A tryptophan on one of the target's helices is the landmark of this site. A phenylalanine and several small alanines extend the nonpolar surface around it, and polar and charged side chains lie farther along. The target is a methyl-accepting chemotaxis protein from an unclassified Mesorhizobium, possibly a single domain of it, and the binder is a 74-residue minibinder.

Target sequence: MTKEQGEVPFISPSWWRETETPRWVLALSTVSMALATLAGTYGVESMLWSRQQRAAEVNALIDSTREFQVYAAAFSTEMFSDKAVSTATRSKLIENLNDQFARTKTLPVKVAKVAEKELADYQSKILSMNAIVQKTDDLMSMKDFWTAASNLTASRKTLDLKLQAAI

Starting binder: EKKKKKIKELLSMLRPFIFWLRNLYLDSVVDKEEDDDDDDDDGEEELLGILVNAFSMYRALKYKLAKLEKEEEK

In silico complex, binder last:
């Protein structure tokens, strides 16, 4: 008994499609579409990841600035009290300034190149502000502190415009 | 006399502090209006609280100084 009905079934178009064409062709189509979907998804995900990485670094720098403003206000408030300025508050300001400086050095090359001048100015203002924070120890020196903080903020507004354009 | 001198020093420094703080707060508010109505970022409210406290301190010290100057004239 030979179950090789191949002599007759191959003549029938419906048998041929069911046995040979649909299964193999469907499998190849499915694998091909799966591979194309994976390649497309990976490519899109890779581009979005790169852009997300650039945006994340810029946003982290922006968030650091907001922290600086709050810490600077707190430091100022402590100067109006009869207590010595907290070592913790001064340390937080210095840590924030160092963190901001480091973030300006590690921005993606594409972003850093677009805002090169504005970054250099901001870095200079960070260094000036850091020096003022370290030496400010009485109320009467606070005018220099607020002047340096204002210069830092003004420099940062210019920088932010360039950074947002570079994302 | 020592108190009067200290109050004058505090007032002379509170004016520039309040000016700086007001500008800082206003810049923070302008930047925020275009983004999100969510309150995840508390920095604006914290700055406003500090600003209100600085105004209150300024007014209290002005009142105390005026009181001390009246007592001196008597």

All structures and outcomes here come from computation, and none from experiment.

At the start, the binder's first helix lays Met13, Pro16, Phe17 and Trp20 against the target's Trp146, while its second helix reaches the target's Val70 and Ala73. Each variant is made from the working design, the best so far, and compared with it. Mutations are always in the binder.

## Variant 1: Glu46 and Leu47

With isoleucine in place of Glu46 and tyrosine in place of Leu47, the binder comes out far behind in the prediction. Both sit on the second helix, where Glu46 rests on the target's Val70 and Leu47 grazes Gln69, Val70 and Ala73. The variant has no reliable bound arrangement, so crowding by the tyrosine is only a guess.

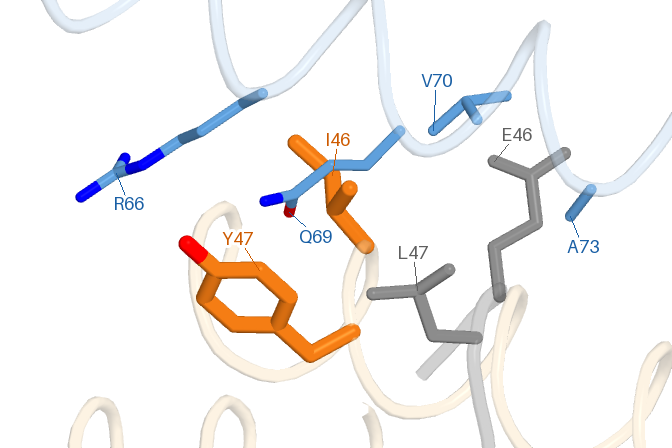
Tyrosine in place of Leu47 and isoleucine in place of Glu46 near the target's Gln69, Val70 and Ala73, with old side chains gray, new ones orange and target residues blue. These views use one predicted model apiece and draw its polar contacts as dashes; the text follows the consensus of the predictions, so the two can differ.

## Variant 2: Met13 and Leu48

Leucine in place of Met13, together with alanine in place of Leu48, falls far behind. Met13 nestles among the target's Phe80, Leu139, Met140, Met142, Lys143 and Trp146, whereas Leu48 has no lasting contact. The new complex is too uncertain to read. A branched leucine may fit worse than a flexible methionine, or the alanine may weaken the binder's own packing.

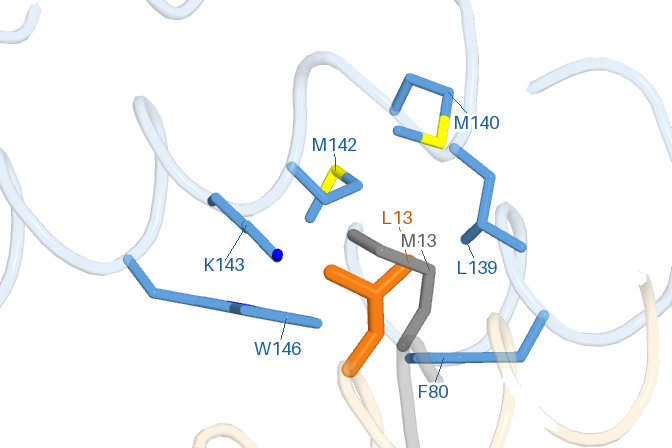
Leucine in place of Met13 among the target's Phe80, Leu139, Met140 and Trp146.

## Variant 3: Leu21 and Ile50

Phenylalanine in place of both Leu21 and Ile50 puts the design far behind. The original residues approach the target's Ala73 from different helices, Leu21 only brushing it and Ile50 resting on it. Two rings arriving together may overfill that space, but the binder cannot be placed with confidence, and neither mutation can be blamed alone.

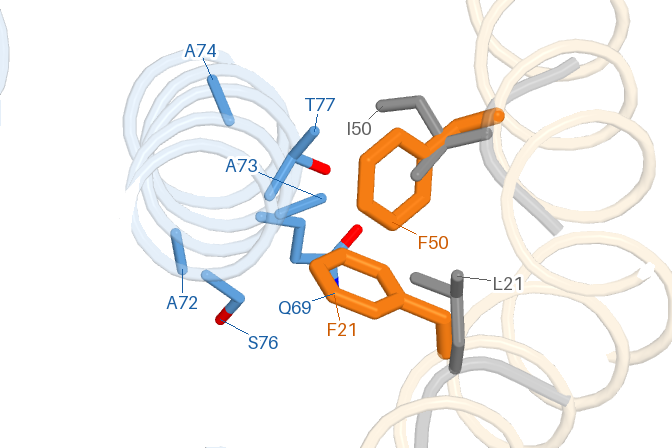
Phenylalanine in place of Leu21 and Ile50, overlaid on the earlier pose, near the target's Ala73, Ala74 and Thr77.

## Variant 4: Phe17 and Asp27

This variant has methionine in place of Phe17 and glutamine in place of Asp27, and it comes out far behind. Phe17 lies against the target's Ser76, Phe80 and Trp146, and Asp27 forms a salt bridge with Lys157. No dependable pose emerges, plausibly because aromatic packing and a charge pair are given up at once.

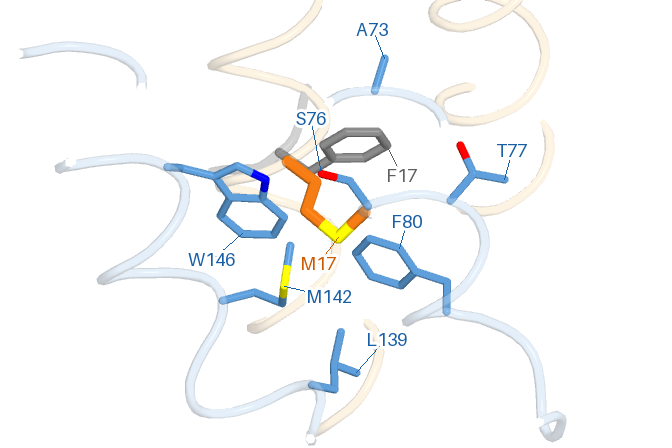
Methionine in place of Phe17, overlaid on the earlier pose, with the target's Ser76, Phe80 and Trp146.

## Variant 5: Ser12 and Trp20

Aspartate in place of Ser12 and isoleucine in place of Trp20 leave the binder far behind in the prediction. Ser12 hardly reaches the target's Lys143, but Trp20 spans Ala72, Ala73, Trp146 and Ala149. Alanines leave room for a broad ring, which isoleucine probably cannot replace, although the variant's position is too doubtful to confirm this.

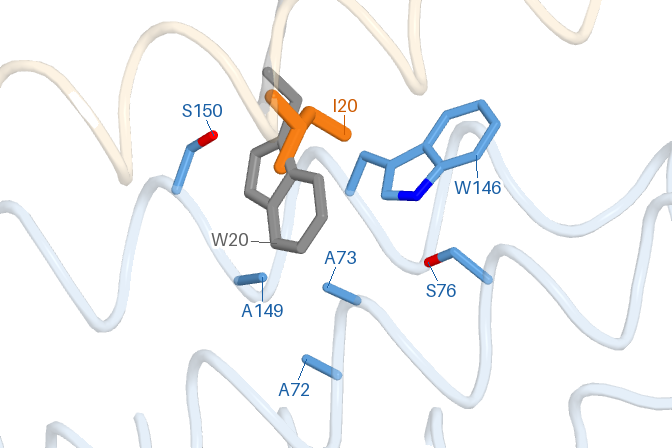
Isoleucine in place of Trp20, overlaid on the earlier pose, facing the target's Ala72, Ala73, Trp146 and Ala149.

## Variant 6: Trp20 and Ile50

With phenylalanine in place of Trp20 and valine in place of Ile50, the design again lands far behind. Both original residues touch the target's Ala73, and both replacements are smaller. Trimming from two sides may leave that patch poorly covered, but there is no trustworthy complex to inspect.

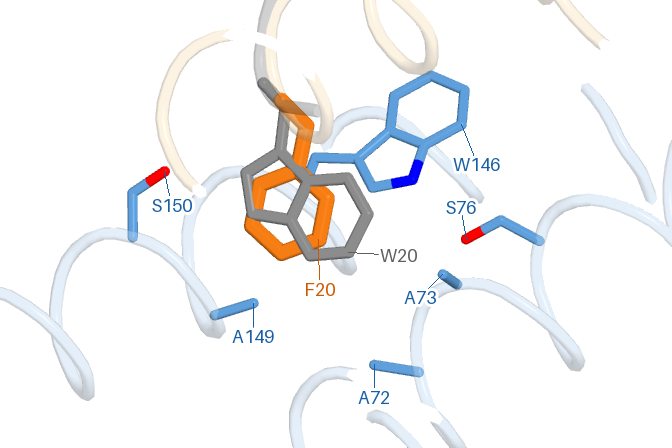
Phenylalanine in place of Trp20, overlaid on the earlier pose, beside the target's Ala73, Trp146 and Ala149.

## Variant 7: Leu47 and Met57

Tyrosine in place of Leu47, paired with isoleucine in place of Met57, comes out far behind. Leu47 only skims the target around Val70, and Met57 just reaches its Phe80. Such light contacts do not explain why the binder loses a clear pose. The tyrosine is shared with variant 1, which makes it a suspect without isolating it.

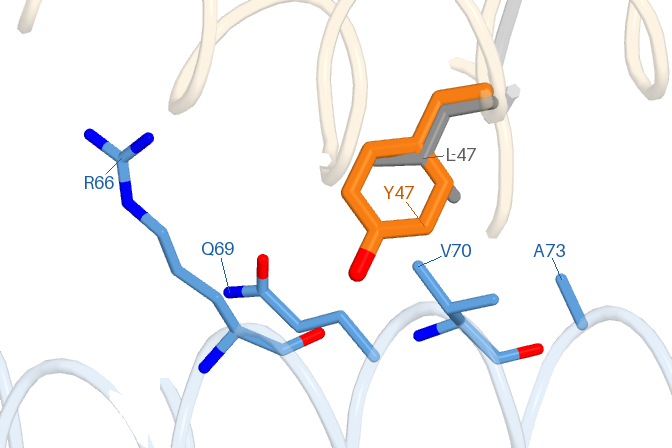
Tyrosine in place of Leu47, overlaid on the earlier pose, near the target's Arg66, Gln69, Val70 and Ala73.

## Variant 8: Trp20 and Ile50

Asparagine in place of Trp20 and methionine in place of Ile50 also finish far behind. Methionine keeps a nonpolar group where Ile50 meets the target's Ala73, but a small amide seems a poor substitute for the ring against Trp146. The new contacts cannot be assigned reliably.

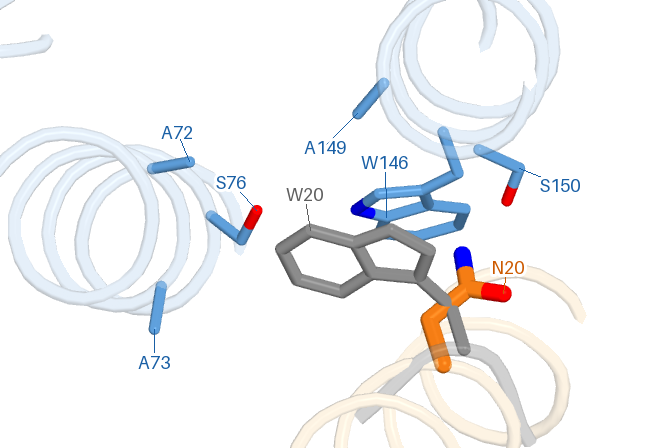
Asparagine in place of Trp20, overlaid on the earlier pose, with the target's Ala72, Ala73 and Trp146.

## Variant 9: Trp20 and Leu47

Given phenylalanine in place of Trp20 and glutamine in place of Leu47, the binder trails far behind, so the starting sequence remains the working design. The ring facing the target's Trp146 shrinks while the side chain near Val70 turns polar. Either could cost nonpolar packing, and no convincing arrangement is found for the pair.

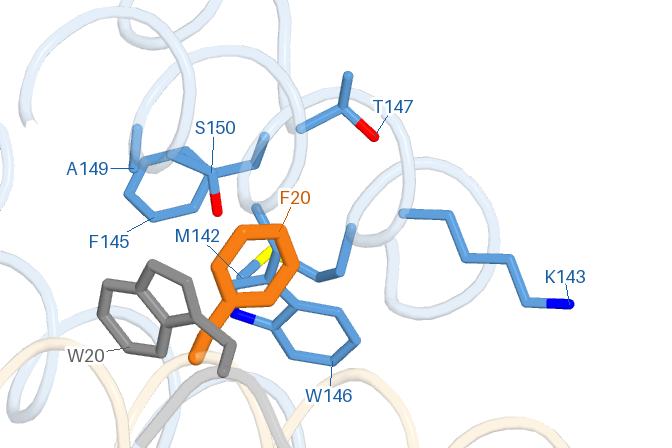
Phenylalanine in place of Trp20, overlaid on the earlier pose, near the target's Trp146, Ala149 and Ser150.

## Variant 10: Ser28 and Ile50

Isoleucine in place of Ser28 and lysine in place of Ile50 come out ahead in the prediction. Ser28 has no stable partner, whereas Ile28 leans on the target's Arg66. Lys50 keeps the contact with Ala73 and extends to Ala74, presumably through its long hydrocarbon stem.

Contacts shift elsewhere too. The target's Arg66 now pairs with the binder's Asp31 and Asp42 instead of Asp41. The binder's Lys6 loses its salt bridge to Asp82, and its Glu46 leaves Val70. The gain cannot be divided between the mutations, and both enter the working design.

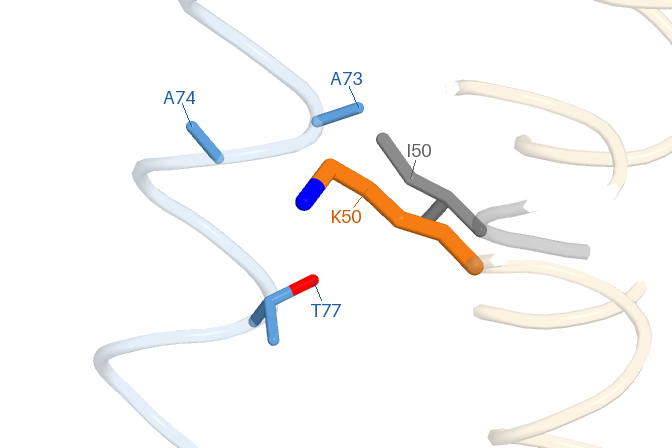
Lysine in place of Ile50 beside the target's Ala73, Ala74 and Thr77.

## Variant 11: Leu24 and Lys50

With glutamine in place of Leu24 and phenylalanine in place of Lys50, the design moves far ahead. Leu24 simply rests against the target's Gln69, while Gln24 hydrogen-bonds to Gln69 and Thr153, matching a polar part of the surface. Phe50 covers the target's Ala73 and Ala74 and reaches Thr77, a stretch of short side chains well suited to a flat ring.

The binder also gains packing from Phe17 to Thr77 and from Leu21 to Ala73, plus a hydrogen bond from Asp27 to Gln69, while its Met13 loses Met142. Both mutations are kept and share the credit. Phe50 also appears in variant 3, so that setback probably reflects Phe21 or the different surrounding sequence.

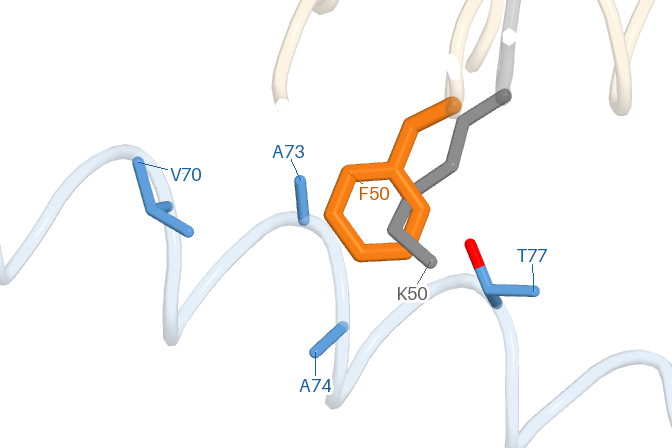
Phenylalanine in place of Lys50 with the target's Val70, Ala73, Ala74 and Thr77.

## Variant 12: Gln24 and Glu46

Asparagine in place of Gln24 and phenylalanine in place of Glu46 drop far behind the new working design. In that design Gln24 links the target's Gln69 and Thr153, and Glu46 is back against Val70. The variant's placement is uncertain. Its amide, one carbon shorter, may not reach those partners, or the ring at 46 may be too bulky.

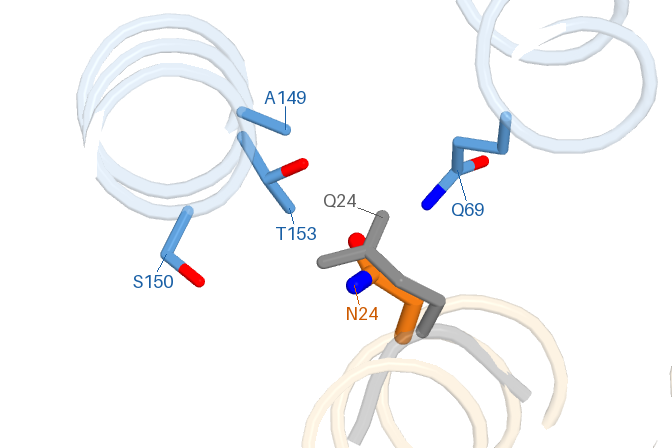
Asparagine in place of Gln24, overlaid on the earlier pose, near the target's Gln69 and Thr153.

## Variant 13: Trp20 and Phe50

This variant carries threonine in place of Trp20 and tryptophan in place of Phe50, and the prediction puts it far behind. It removes the ring beside the target's Trp146 and enlarges the one over Ala73, Ala74 and Thr77, leaving no well-defined complex. Every nonaromatic replacement at 20 has fared badly, which suggests a need for a ring, though each comes with a second mutation.

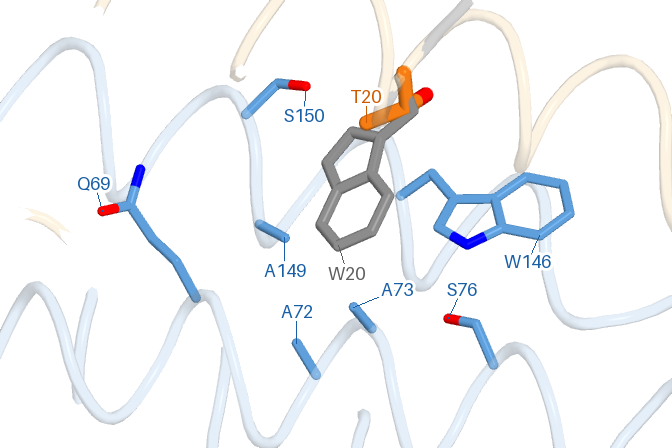
Threonine in place of Trp20, overlaid on the earlier pose, facing the target's Ala72, Ala73, Trp146 and Ala149.

## Variant 14: Ile28 and Glu46

Methionine in place of Ile28 and valine in place of Glu46 come out about level, and neither is kept. Ile28 by now rests on the target's Gln69, and methionine touches both Gln69 and Arg66. Valine preserves the contact with Val70, while the binder's Leu21 slips off Ala73. The charge at 46 therefore seems dispensable here.

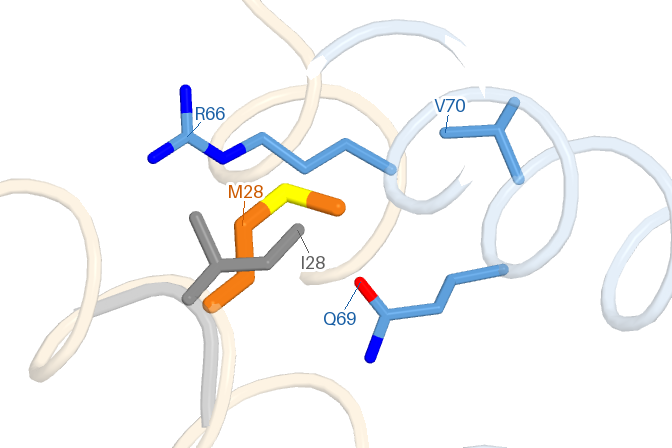
Methionine in place of Ile28 beside the target's Arg66, Gln69 and Val70.

## Variant 15: Trp20 and Asp40

Phenylalanine in place of Trp20 and isoleucine in place of Asp40 make little difference, so the working design stands. Phe20 holds on to the target's Trp146 and Ala149 but gives up Ala72 and Ala73, and the binder's Gln24 adds packing against Thr153. Position 40, in the loop, has no persistent contact either way. The contrast with variants 6 and 9 may reflect their other mutations, or support here from Gln24 and Phe50.

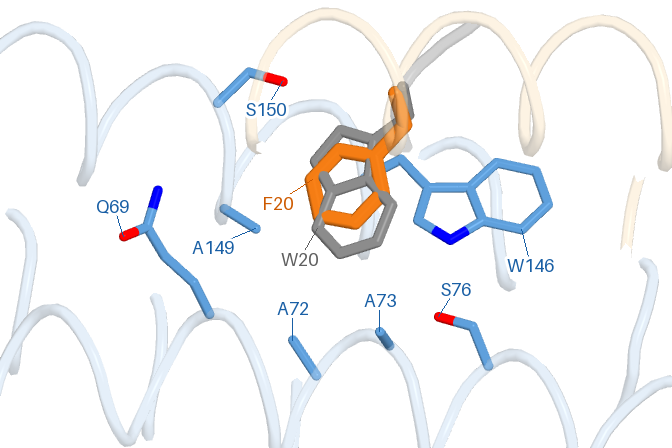
Phenylalanine in place of Trp20 among the target's Ala72, Ala73, Trp146 and Ala149.

## Variant 16: Asp40 and Val52

With isoleucine in place of Asp40 and glutamate in place of Val52, the prediction is essentially unchanged, and the pair is not carried forward. Neither the loop position nor position 52 on the second helix engages the target steadily, before or after, which probably explains the tie. The binder's Leu21 again loses Ala73 without evident cost.

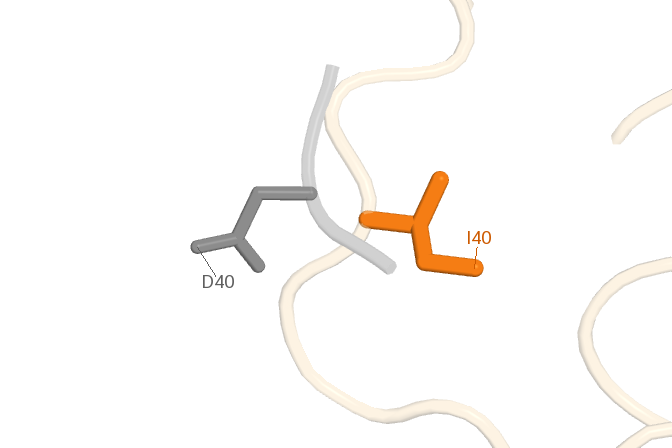
Isoleucine in place of Asp40, with no target residue near enough to be drawn.

## What the target favors

The best design is variant 11, far ahead of the start in the prediction and with a confidently modelled interface. It has glutamine in place of Leu24, isoleucine in place of Ser28 and phenylalanine in place of Ile50.

Final binder: EKKKKKIKELLSMLRPFIFWLRNQYLDIVVDKEEDDDDDDDDGEEELLGFLVNAFSMYRALKYKLAKLEKEEEK

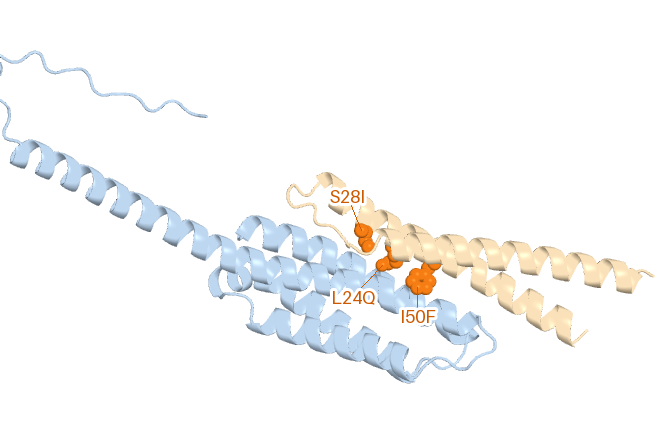
The whole final complex, with the target pale blue, the binder pale orange and side chains that differ from the start as orange spheres.

The predictions favor a nonpolar ridge on the binder's first helix, with Met13 and Phe17 against the target's Phe80 and Trp146, and an aromatic ring at 20 against Trp146 and Ala149. Tryptophan serves there, as does phenylalanine in the final background. On the second helix they favor phenylalanine at 50, spread over the target's Ala73, Ala74 and Thr77.

Where the surface turns polar, the favored binder follows it. Glutamine at 24 hydrogen-bonds to the target's Gln69 and Thr153, and aspartates at 27, 31 and 42 meet the basic group of Arg66, Arg156 and Lys157. Position 28 accepts isoleucine or methionine, 46 accepts glutamate or valine, and 40 and 52 appear tolerant.

Because the mutations come in pairs, the cautions are provisional. The predictions argue against losing the ring at 17 or 20, swapping Met13 for leucine, shortening Gln24, or adding bulky aromatics at 21, 46 or 47.